# Shaping a nanobody against ClpS

The site on ClpS, the ATP-dependent Clp protease adapter protein from Nitrosomonadales, poses a mixed chemical problem. Greasy side chains lie among glutamates and a few positive charges, next to a strand with backbone groups available for hydrogen bonding. A binder has to cover the nonpolar patches without leaving polar groups buried and unpaired.

Target sequence: MIITMVTKYEDASLLQAERSKIKPPKLYKVLLFNDEFTTMDFVIKVLQTFFSMSHERATHLMLKIHHEGLAICGVYTKDIAETKIEQVSAFAKQHGHPLRCGLEET

Starting nanobody: EVQLVESGGGLVQAGGSLRLSCAASGSTSIRLMRRWYRQAPGKQRELVASIFRNGKIKYVDSVKGRFTISRDNAENTLYLQMNSLKPEDTAVYYCWDFVEGGINRAYWGQGTQVTVSS

This is the structural model for those sequences.
Amino acid sequence: MIITMVTKYEDASLLQAERSKIKPPKLYKVLLFNDEFTTMDFVIKVLQTFFSMSHERATHLMLKIHHEGLAICGVYTKDIAETKIEQVSAFAKQHGHPLRCGLEET
Amino acid sequence: EVQLVESGGGLVQAGGSLRLSCAASGSTSIRLMRRWYRQAPGKQRELVASIFRNGKIKYVDSVKGRFTISRDNAENTLYLQMNSLKPEDTAVYYCWDFVEGGINRAYWGQGTQVTVSS
């Protein structure tokens, strides 16, 4: 799914860039990192609130984060990805969770 | 800005050993997680091993008992000891760091080729 989302987004950006002869923007993955203290329910809440996931998808990704140590939550332009990270970090801090997230350039 | 440079790849006969190194430069910030990945020709890049900040280690099943991930925090270097190598281990090996900062950020190395001949 993540690969499919990146491909679809990049295809639209590449078509627009080719018409205008402008380089497409770089895309960034937003990563969510497992820790020993953040509850599973909170991770699901974050995924639903900030990444527009259904409960079922958020639960699946939460389990992947728990088992594998991290997972990709979405792929965005830099400004949007940084905004997502700021929102998630602030939300986690407000609720007393040490949940961490970060960027990876595609 | 972190730069990762892998070394130690090469040609080895089946049953042999190699030790890969990944030197990190630029930042001495905390690594939340460090990983080795590999990519065989025509295949997707796959996880090989992970080491977390607290020292917890995980391996994929295909390399358990043969590969050992380790690190030297003083030299900011990640290692992969690869023993009992098989032709199926032939791939470009990449290191990957998840680095703590104002915004946490993942970085990739450029890769080192490992070729295992039968």

Residues are numbered sequentially along each chain, not by an antibody scheme. All structures and outcomes here are a structural model's predictions, plausible but untested by experiment.

At the start, the nanobody's CDR3 loop ran along the target strand from Cys101 to Glu104, while CDR1 covered target Phe33 and Leu70. Each variant was built on the best design so far, called the working design, and compared with it. Changes always refer to the binder.

## 1. L32M, N104F and A106L

Binder Leu32 in CDR1 rested against target Phe33 and Arg100. In CDR3, Asn104 and Ala106 hydrogen-bonded to the target strand's backbone, with Ala106 also touching target Glu104.

The variant came out far behind in the prediction and could not be placed reliably. Two bulky side chains may have crowded the strand pairing.

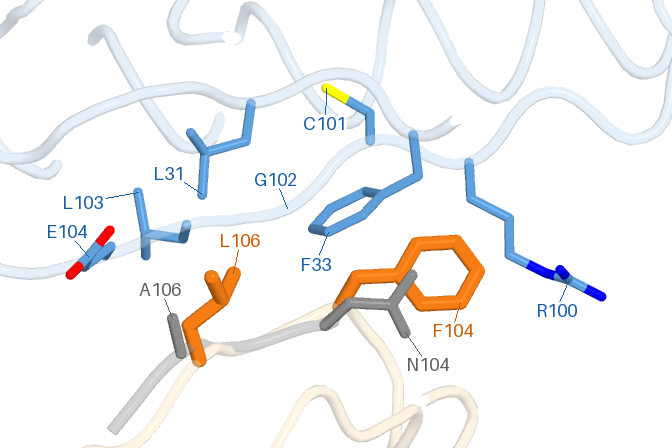
A106L and N104F near target Leu31, Phe33 and Arg100 to Glu104, with old side chains gray, new ones orange and target residues blue. Dashes in these pictures mark polar contacts in a single prediction; the text follows the consensus of the predictions, so the two can differ.

## 2. L32V and R105W

Besides shortening Leu32, this variant replaced CDR3's Arg105, which lay against target Leu103 and near the like charge of target Lys78.

It fell far behind, with no trustworthy pose. Removing a possible repulsion was not enough, perhaps because valine reached too little or tryptophan needed too much room.

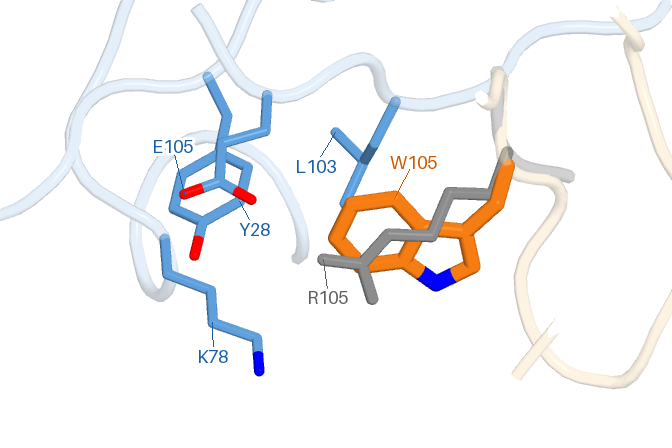
R105W beside target Tyr28, Lys78, Leu103 and Glu105.

## 3. L32K, R35A and F52L

Leu32 gained a charge, CDR1's Arg35 gave up the side chain that bonded to the backbone of target Glu68, and CDR2's Phe52, which touched target Gly69, became smaller.

The prediction put this variant far behind and left its placement uncertain. Alanine cannot make that hydrogen bond, and lysine may have been repelled by target Arg100.

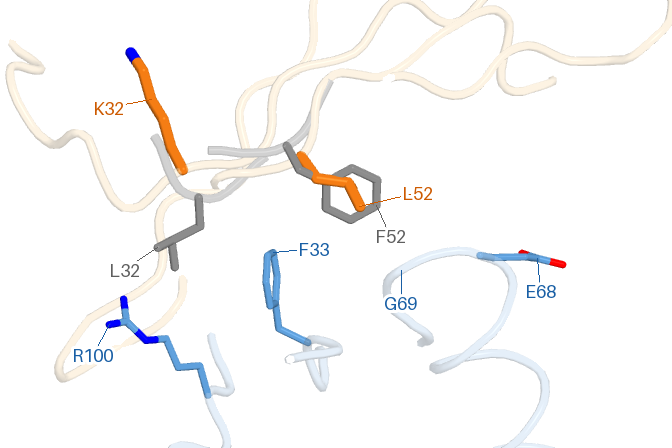
F52L and L32K, overlaid on the earlier pose, near target Phe33, Glu68, Gly69 and Arg100.

## 4. I57T, F98V and I103F

Ile57 in CDR2 had no lasting target contact. In CDR3, Phe98 touched target Phe33 and Gly102, while Ile103 sat against target Glu82, Ile85 and Leu103.

This variant came out ahead and became the working design. Binder Phe103 kept isoleucine's partners, reached target Glu86 and added a backbone hydrogen bond with target Leu103. Val98 retained only target Phe33, and Thr57 stayed clear of the target. The ring probably filled the space between helix and strand better, though its contribution was not isolated.

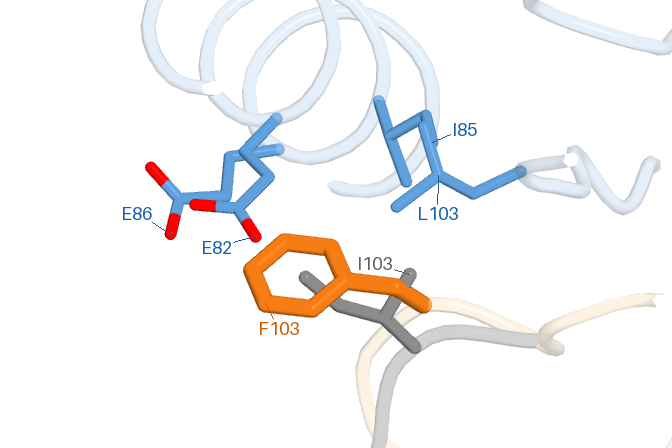
I103F among target Glu82, Ile85, Glu86 and Leu103.

## 5. M33L, W96F and R105W

Binder Met33 in CDR1 touched target Phe33 and Leu70. CDR3's Trp96 covered target Leu31 and Leu70 and hydrogen-bonded to target Glu104. Arg105 now formed a salt bridge with target Glu105.

The result was far behind the working design, without a dependable pose. Phenylalanine lacks tryptophan's ring NH and tryptophan lacks arginine's charge, so polar links were probably lost at both positions.

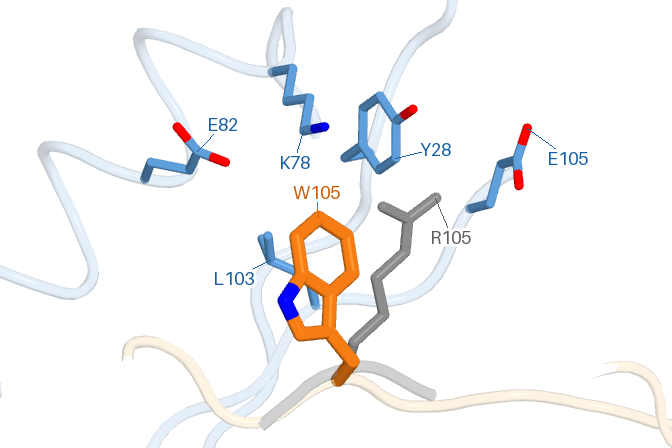
R105W near target Tyr28, Lys78, Glu82, Leu103 and Glu105.

## 6. L32R, G102D and F103R

At this stage binder Leu32 touched target Arg100, binder Gly102 grazed target Ile85, and Phe103 lay between the target's helix and strand.

The changes left the variant far behind. Binder Arg103 formed a salt bridge with target Glu86 but lost Glu82 and Ile85. Arg32 touched target Phe33 while putting a like charge beside target Arg100, and Asp102 found no steady partner. The new salt bridge apparently could not offset poorer packing and repulsion.

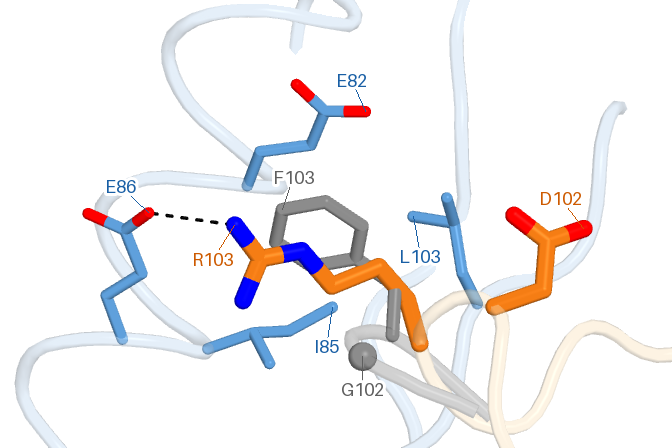
F103R and G102D near target Glu82, Ile85, Glu86 and Leu103.

## 7. R35Y, W96L and R105S

All three original residues made polar links to the target: Arg35 to the Glu68 backbone, Trp96 to Glu104 and Arg105 to Glu105. The first two also touched target Leu70.

This combination finished far behind, and no convincing arrangement emerged. Losing links spread across the interface may have left too little to orient the nanobody.

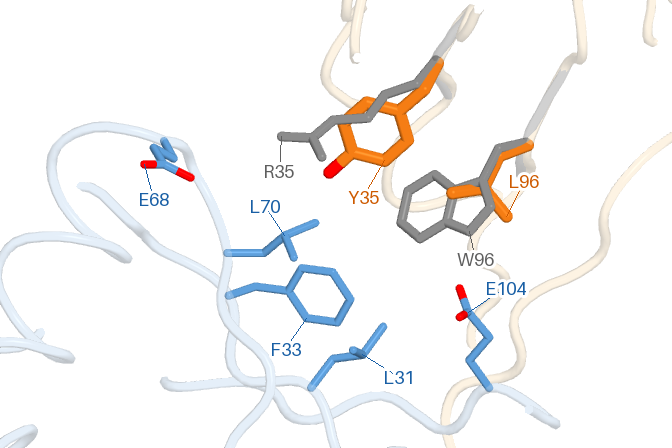
R35Y and W96L, overlaid on the earlier pose, near target Leu31, Phe33, Glu68, Leu70 and Glu104.

## 8. L32M and F103W

Methionine replaced the leucine next to target Arg100, and a larger ring replaced the phenylalanine against target Ile85 and Leu103.

In the prediction the pair came out far behind, its position unresolved. Tryptophan may have been too wide, but L32M was also present in the first variant and could share the blame.

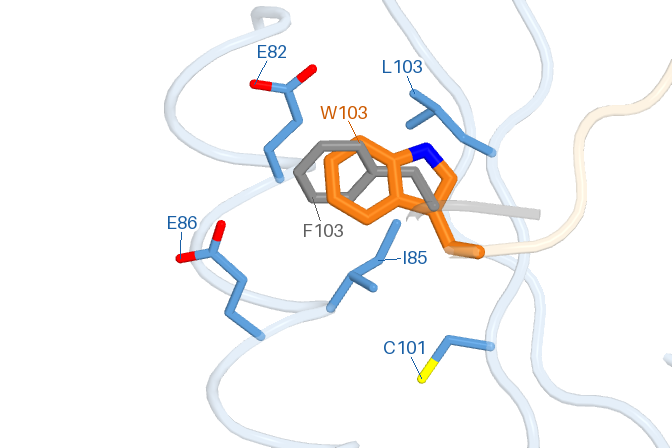
F103W among target Glu82, Ile85, Glu86, Cys101 and Leu103.

## 9. I30P and G102P

Ile30 in CDR1 had no persistent contact, and Gly102 in CDR3 only brushed target Ile85.

The variant came out ahead, and both prolines entered the working design. Pro30 stayed off the target and Pro102 still only brushed Ile85, while binder Leu32 took over from Met33 in touching target Phe33. These contacts hardly explain the gain. Proline restricts the backbone, so it may have steadied the loops in a suitable shape.

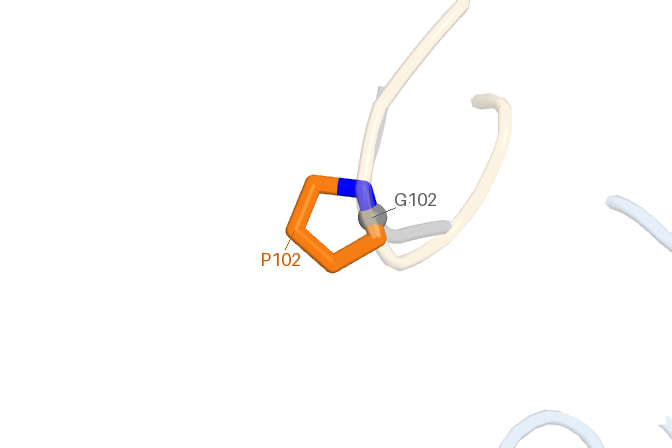
G102P, with no target residue close enough to draw.

## 10. W96G and N104D

Trp96 touched target Leu70 and bonded to target Glu104. Binder Asn104 hydrogen-bonded to the backbones of target Cys101 and Leu103.

Far behind in the prediction, this variant had no reliable placement. Glycine removed the whole ring, and aspartate, although shaped like asparagine, cannot donate a side-chain hydrogen bond to a backbone carbonyl. Either loss could have mattered.

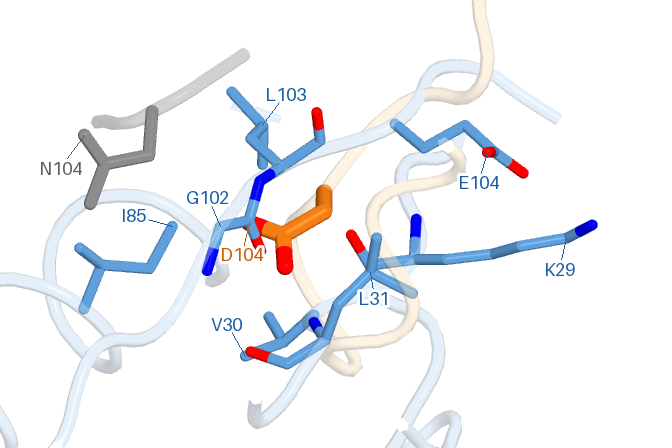
N104D, overlaid on the earlier pose, near target Leu31, Ile85, Gly102, Leu103 and Glu104.

## 11. R35N, W96N and F103K

These changes replaced the binder's link to the target Glu68 backbone, its ring over target Leu70 and its ring against target Ile85.

The variant landed far behind, and the nanobody shifted. Asn35 made no steady contact, Asn96 only skimmed Leu70, and Lys103 kept just target Glu82 and Leu103. Binder Tyr37 and Leu47 now met target Glu68, and Phe52 met target Glu36, but these contacts seemingly made poor substitutes.

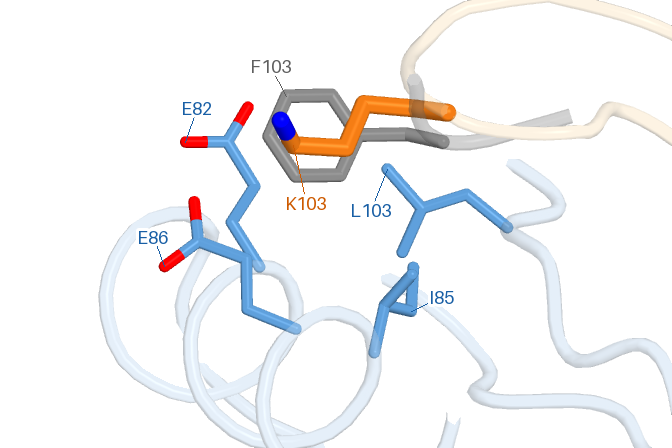
F103K near target Glu82, Ile85, Glu86 and Leu103.

## 12. R35Y, N104T and R105Q

Binder Arg35 and Asn104 bonded to the target backbone at Glu68 and Cys101 respectively, and Arg105 paired with target Glu105.

The prediction placed the variant far behind and settled on no credible pose. The replacements can all form hydrogen bonds, but probably lacked the necessary reach, geometry or charge.

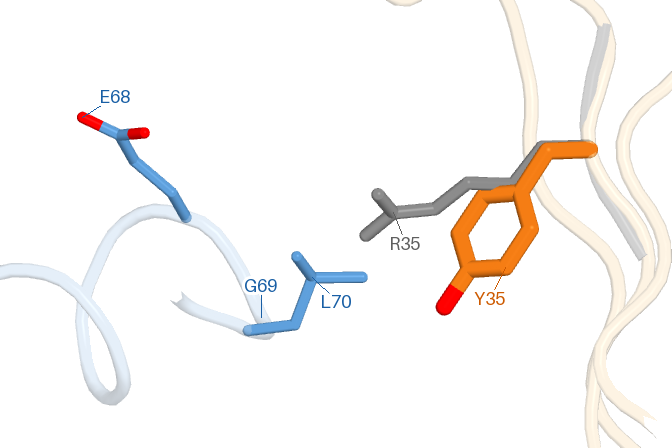
R35Y, overlaid on the earlier pose, near target Glu68, Gly69 and Leu70.

## 13. S29G and F52I

Neither Ser29 in CDR1 nor, by this point, Phe52 in CDR2 touched the target consistently.

The pair came out ahead and was carried into the working design. The new residues made no steady contacts either. However, binder Met33 regained target Phe33, Trp96 regained target Leu31, and Arg53 no longer sat near the like charge of target Arg100. The benefit was probably indirect, through a small resettling of the loops.

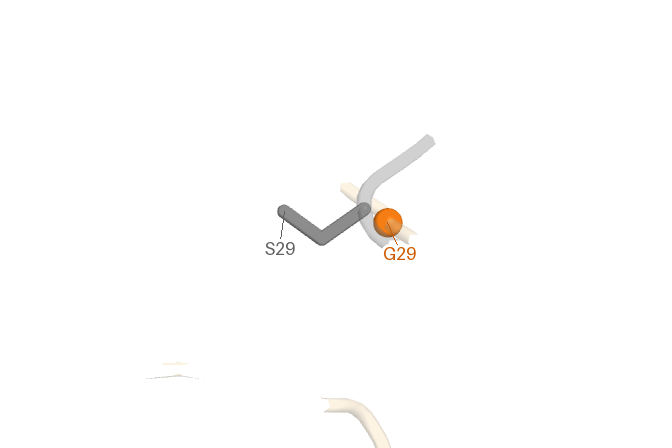
S29G, with no target residue near enough to show.

## 14. M33R, V98I and R105E

Binder Met33 and Val98 both leaned on target Phe33, while Arg105 lay near target Lys78 and paired with target Glu105.

This variant trailed far behind. Arg33 hydrogen-bonded to target Asn34 but left Phe33, as did binder Leu32, although Ile98 kept that contact. Binder Glu105 touched target Leu103 without pairing with Lys78, and Trp108 lost its hydrogen bond to target Glu104. Uncovering Phe33 and losing the salt bridge both seem plausible costs.

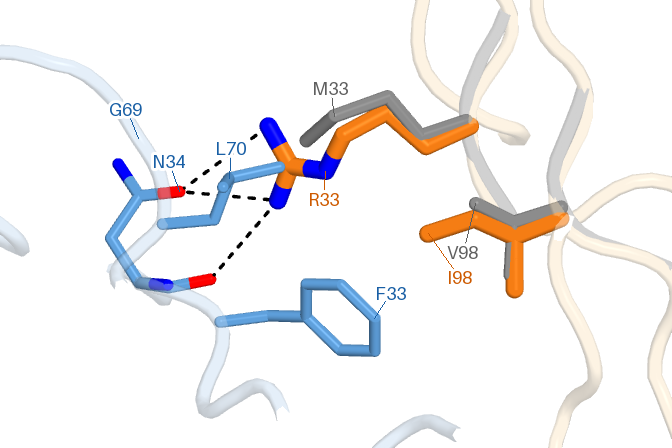
M33R and V98I near target Phe33, Asn34, Gly69 and Leu70.

## 15. F103Y, R105D and A106G

Binder Phe103 and Ala106 both made backbone bonds with target Leu103, and between them Arg105 reached target Glu105.

The outcome was far behind, with the complex poorly defined. Tyrosine's hydroxyl may not have fitted, aspartate could repel target Glu105, and glycine may have loosened the paired strand.

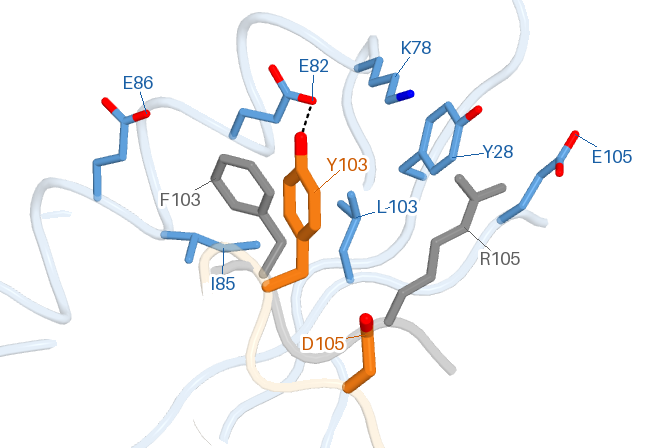
F103Y and R105D near target Lys78, Glu82, Ile85, Glu86, Leu103 and Glu105.

## 16. R35K, F103M and R105Q

Arg35 held the target Glu68 backbone and touched Leu70, Phe103 spanned the target's helix and strand, and Arg105 supplied the salt bridge to target Glu105.

These fairly conservative changes came out far behind. Lys35 lost the hydrogen bond, Met103 kept only target Ile85 and Leu103, and Gln105 merely grazed target Leu103. Preserving charge or greasiness apparently did not suffice without the original shape.

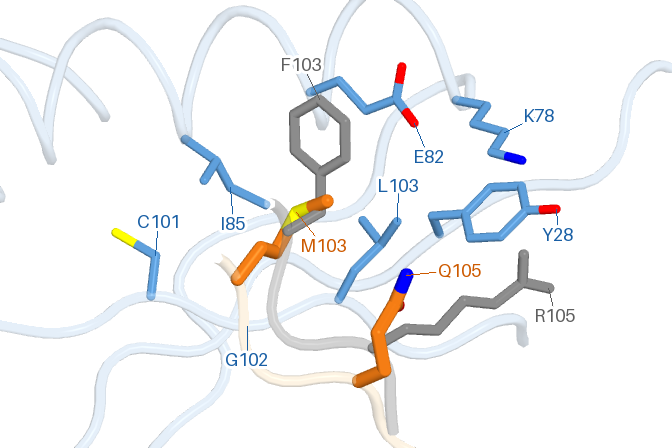
F103M and R105Q near target Lys78, Glu82, Ile85 and Leu103.

## 17. M33L and F103I

Binder Met33 touched target Phe33. Phe103, here returned to its starting identity, contacted target Glu82, Ile85, Glu86 and Leu103.

The prediction left this variant far behind. Leu33 only brushed target Leu70, and Ile103 touched target Ile85 and Gly102 without the backbone bond to Leu103. Binder Gly101 and Asn104 gained contacts, but Lys56 lost a salt bridge with target Glu36. The branched replacements probably seated the loops less well, though the two effects cannot be separated.

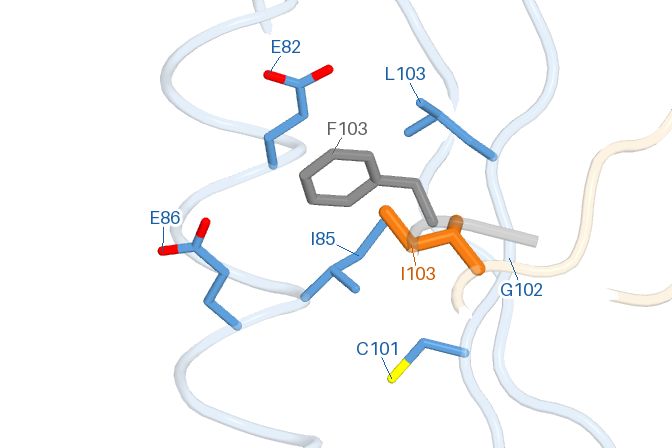
F103I among target Glu82, Ile85, Glu86, Gly102 and Leu103.

## What this target wants from a binder

The best design was variant 13, carrying S29G, I30P, F52I, I57T, F98V, G102P and I103F. It came out far ahead of the start, with a confidently predicted interface.

Final nanobody: EVQLVESGGGLVQAGGSLRLSCAASGSTGPRLMRRWYRQAPGKQRELVASIIRNGKTKYVDSVKGRFTISRDNAENTLYLQMNSLKPEDTAVYYCWDVVEGPFNRAYWGQGTQVTVSS

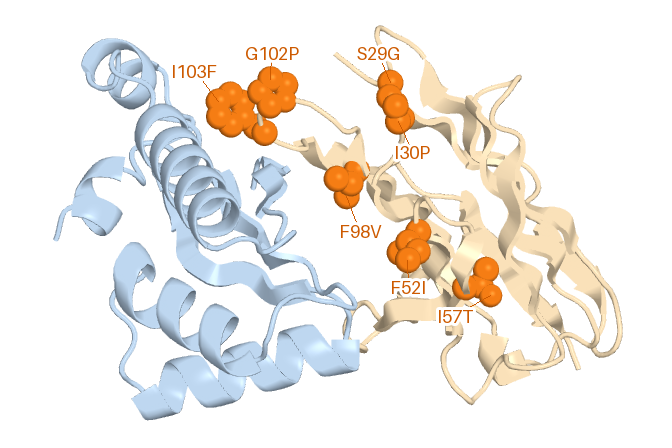
The final complex, with the target pale blue, the binder pale orange and side chains differing from the start as orange spheres.

The predictions favored a CDR3 that paired its backbone with target Leu103 through binder Phe103, Asn104 and Ala106. That stretch suited a plain aromatic ring at 103 against target Ile85 and Leu103, an amide at 104 to bond to the Cys101 backbone, and a small side chain at 106. Nonpolar Leu32, Met33 and Val98 on the binder covered target Phe33, while Trp96 both covered target Leu31 and Leu70 and bonded to Glu104, which framework Trp108 also engaged.

Around this core, the favored polar links joined binder Arg35 to the target Glu68 backbone, Lys56 to target Glu36, Glu100 to target Arg100, and Arg105 to target Glu105. Every variant replacing Arg105 fell far behind, despite that arginine's proximity to target Lys78.

The predictions argued against charges at binder positions 32, 33 and 103, shrinking Trp96, and disturbing Arg35 or the paired strand. Because changes always came in groups, these are patterns and not verdicts on single residues. Apart from the variant that introduced Phe103 and Val98, gains came from loop positions with little or no target contact, which made such positions promising places to seek better predicted affinity.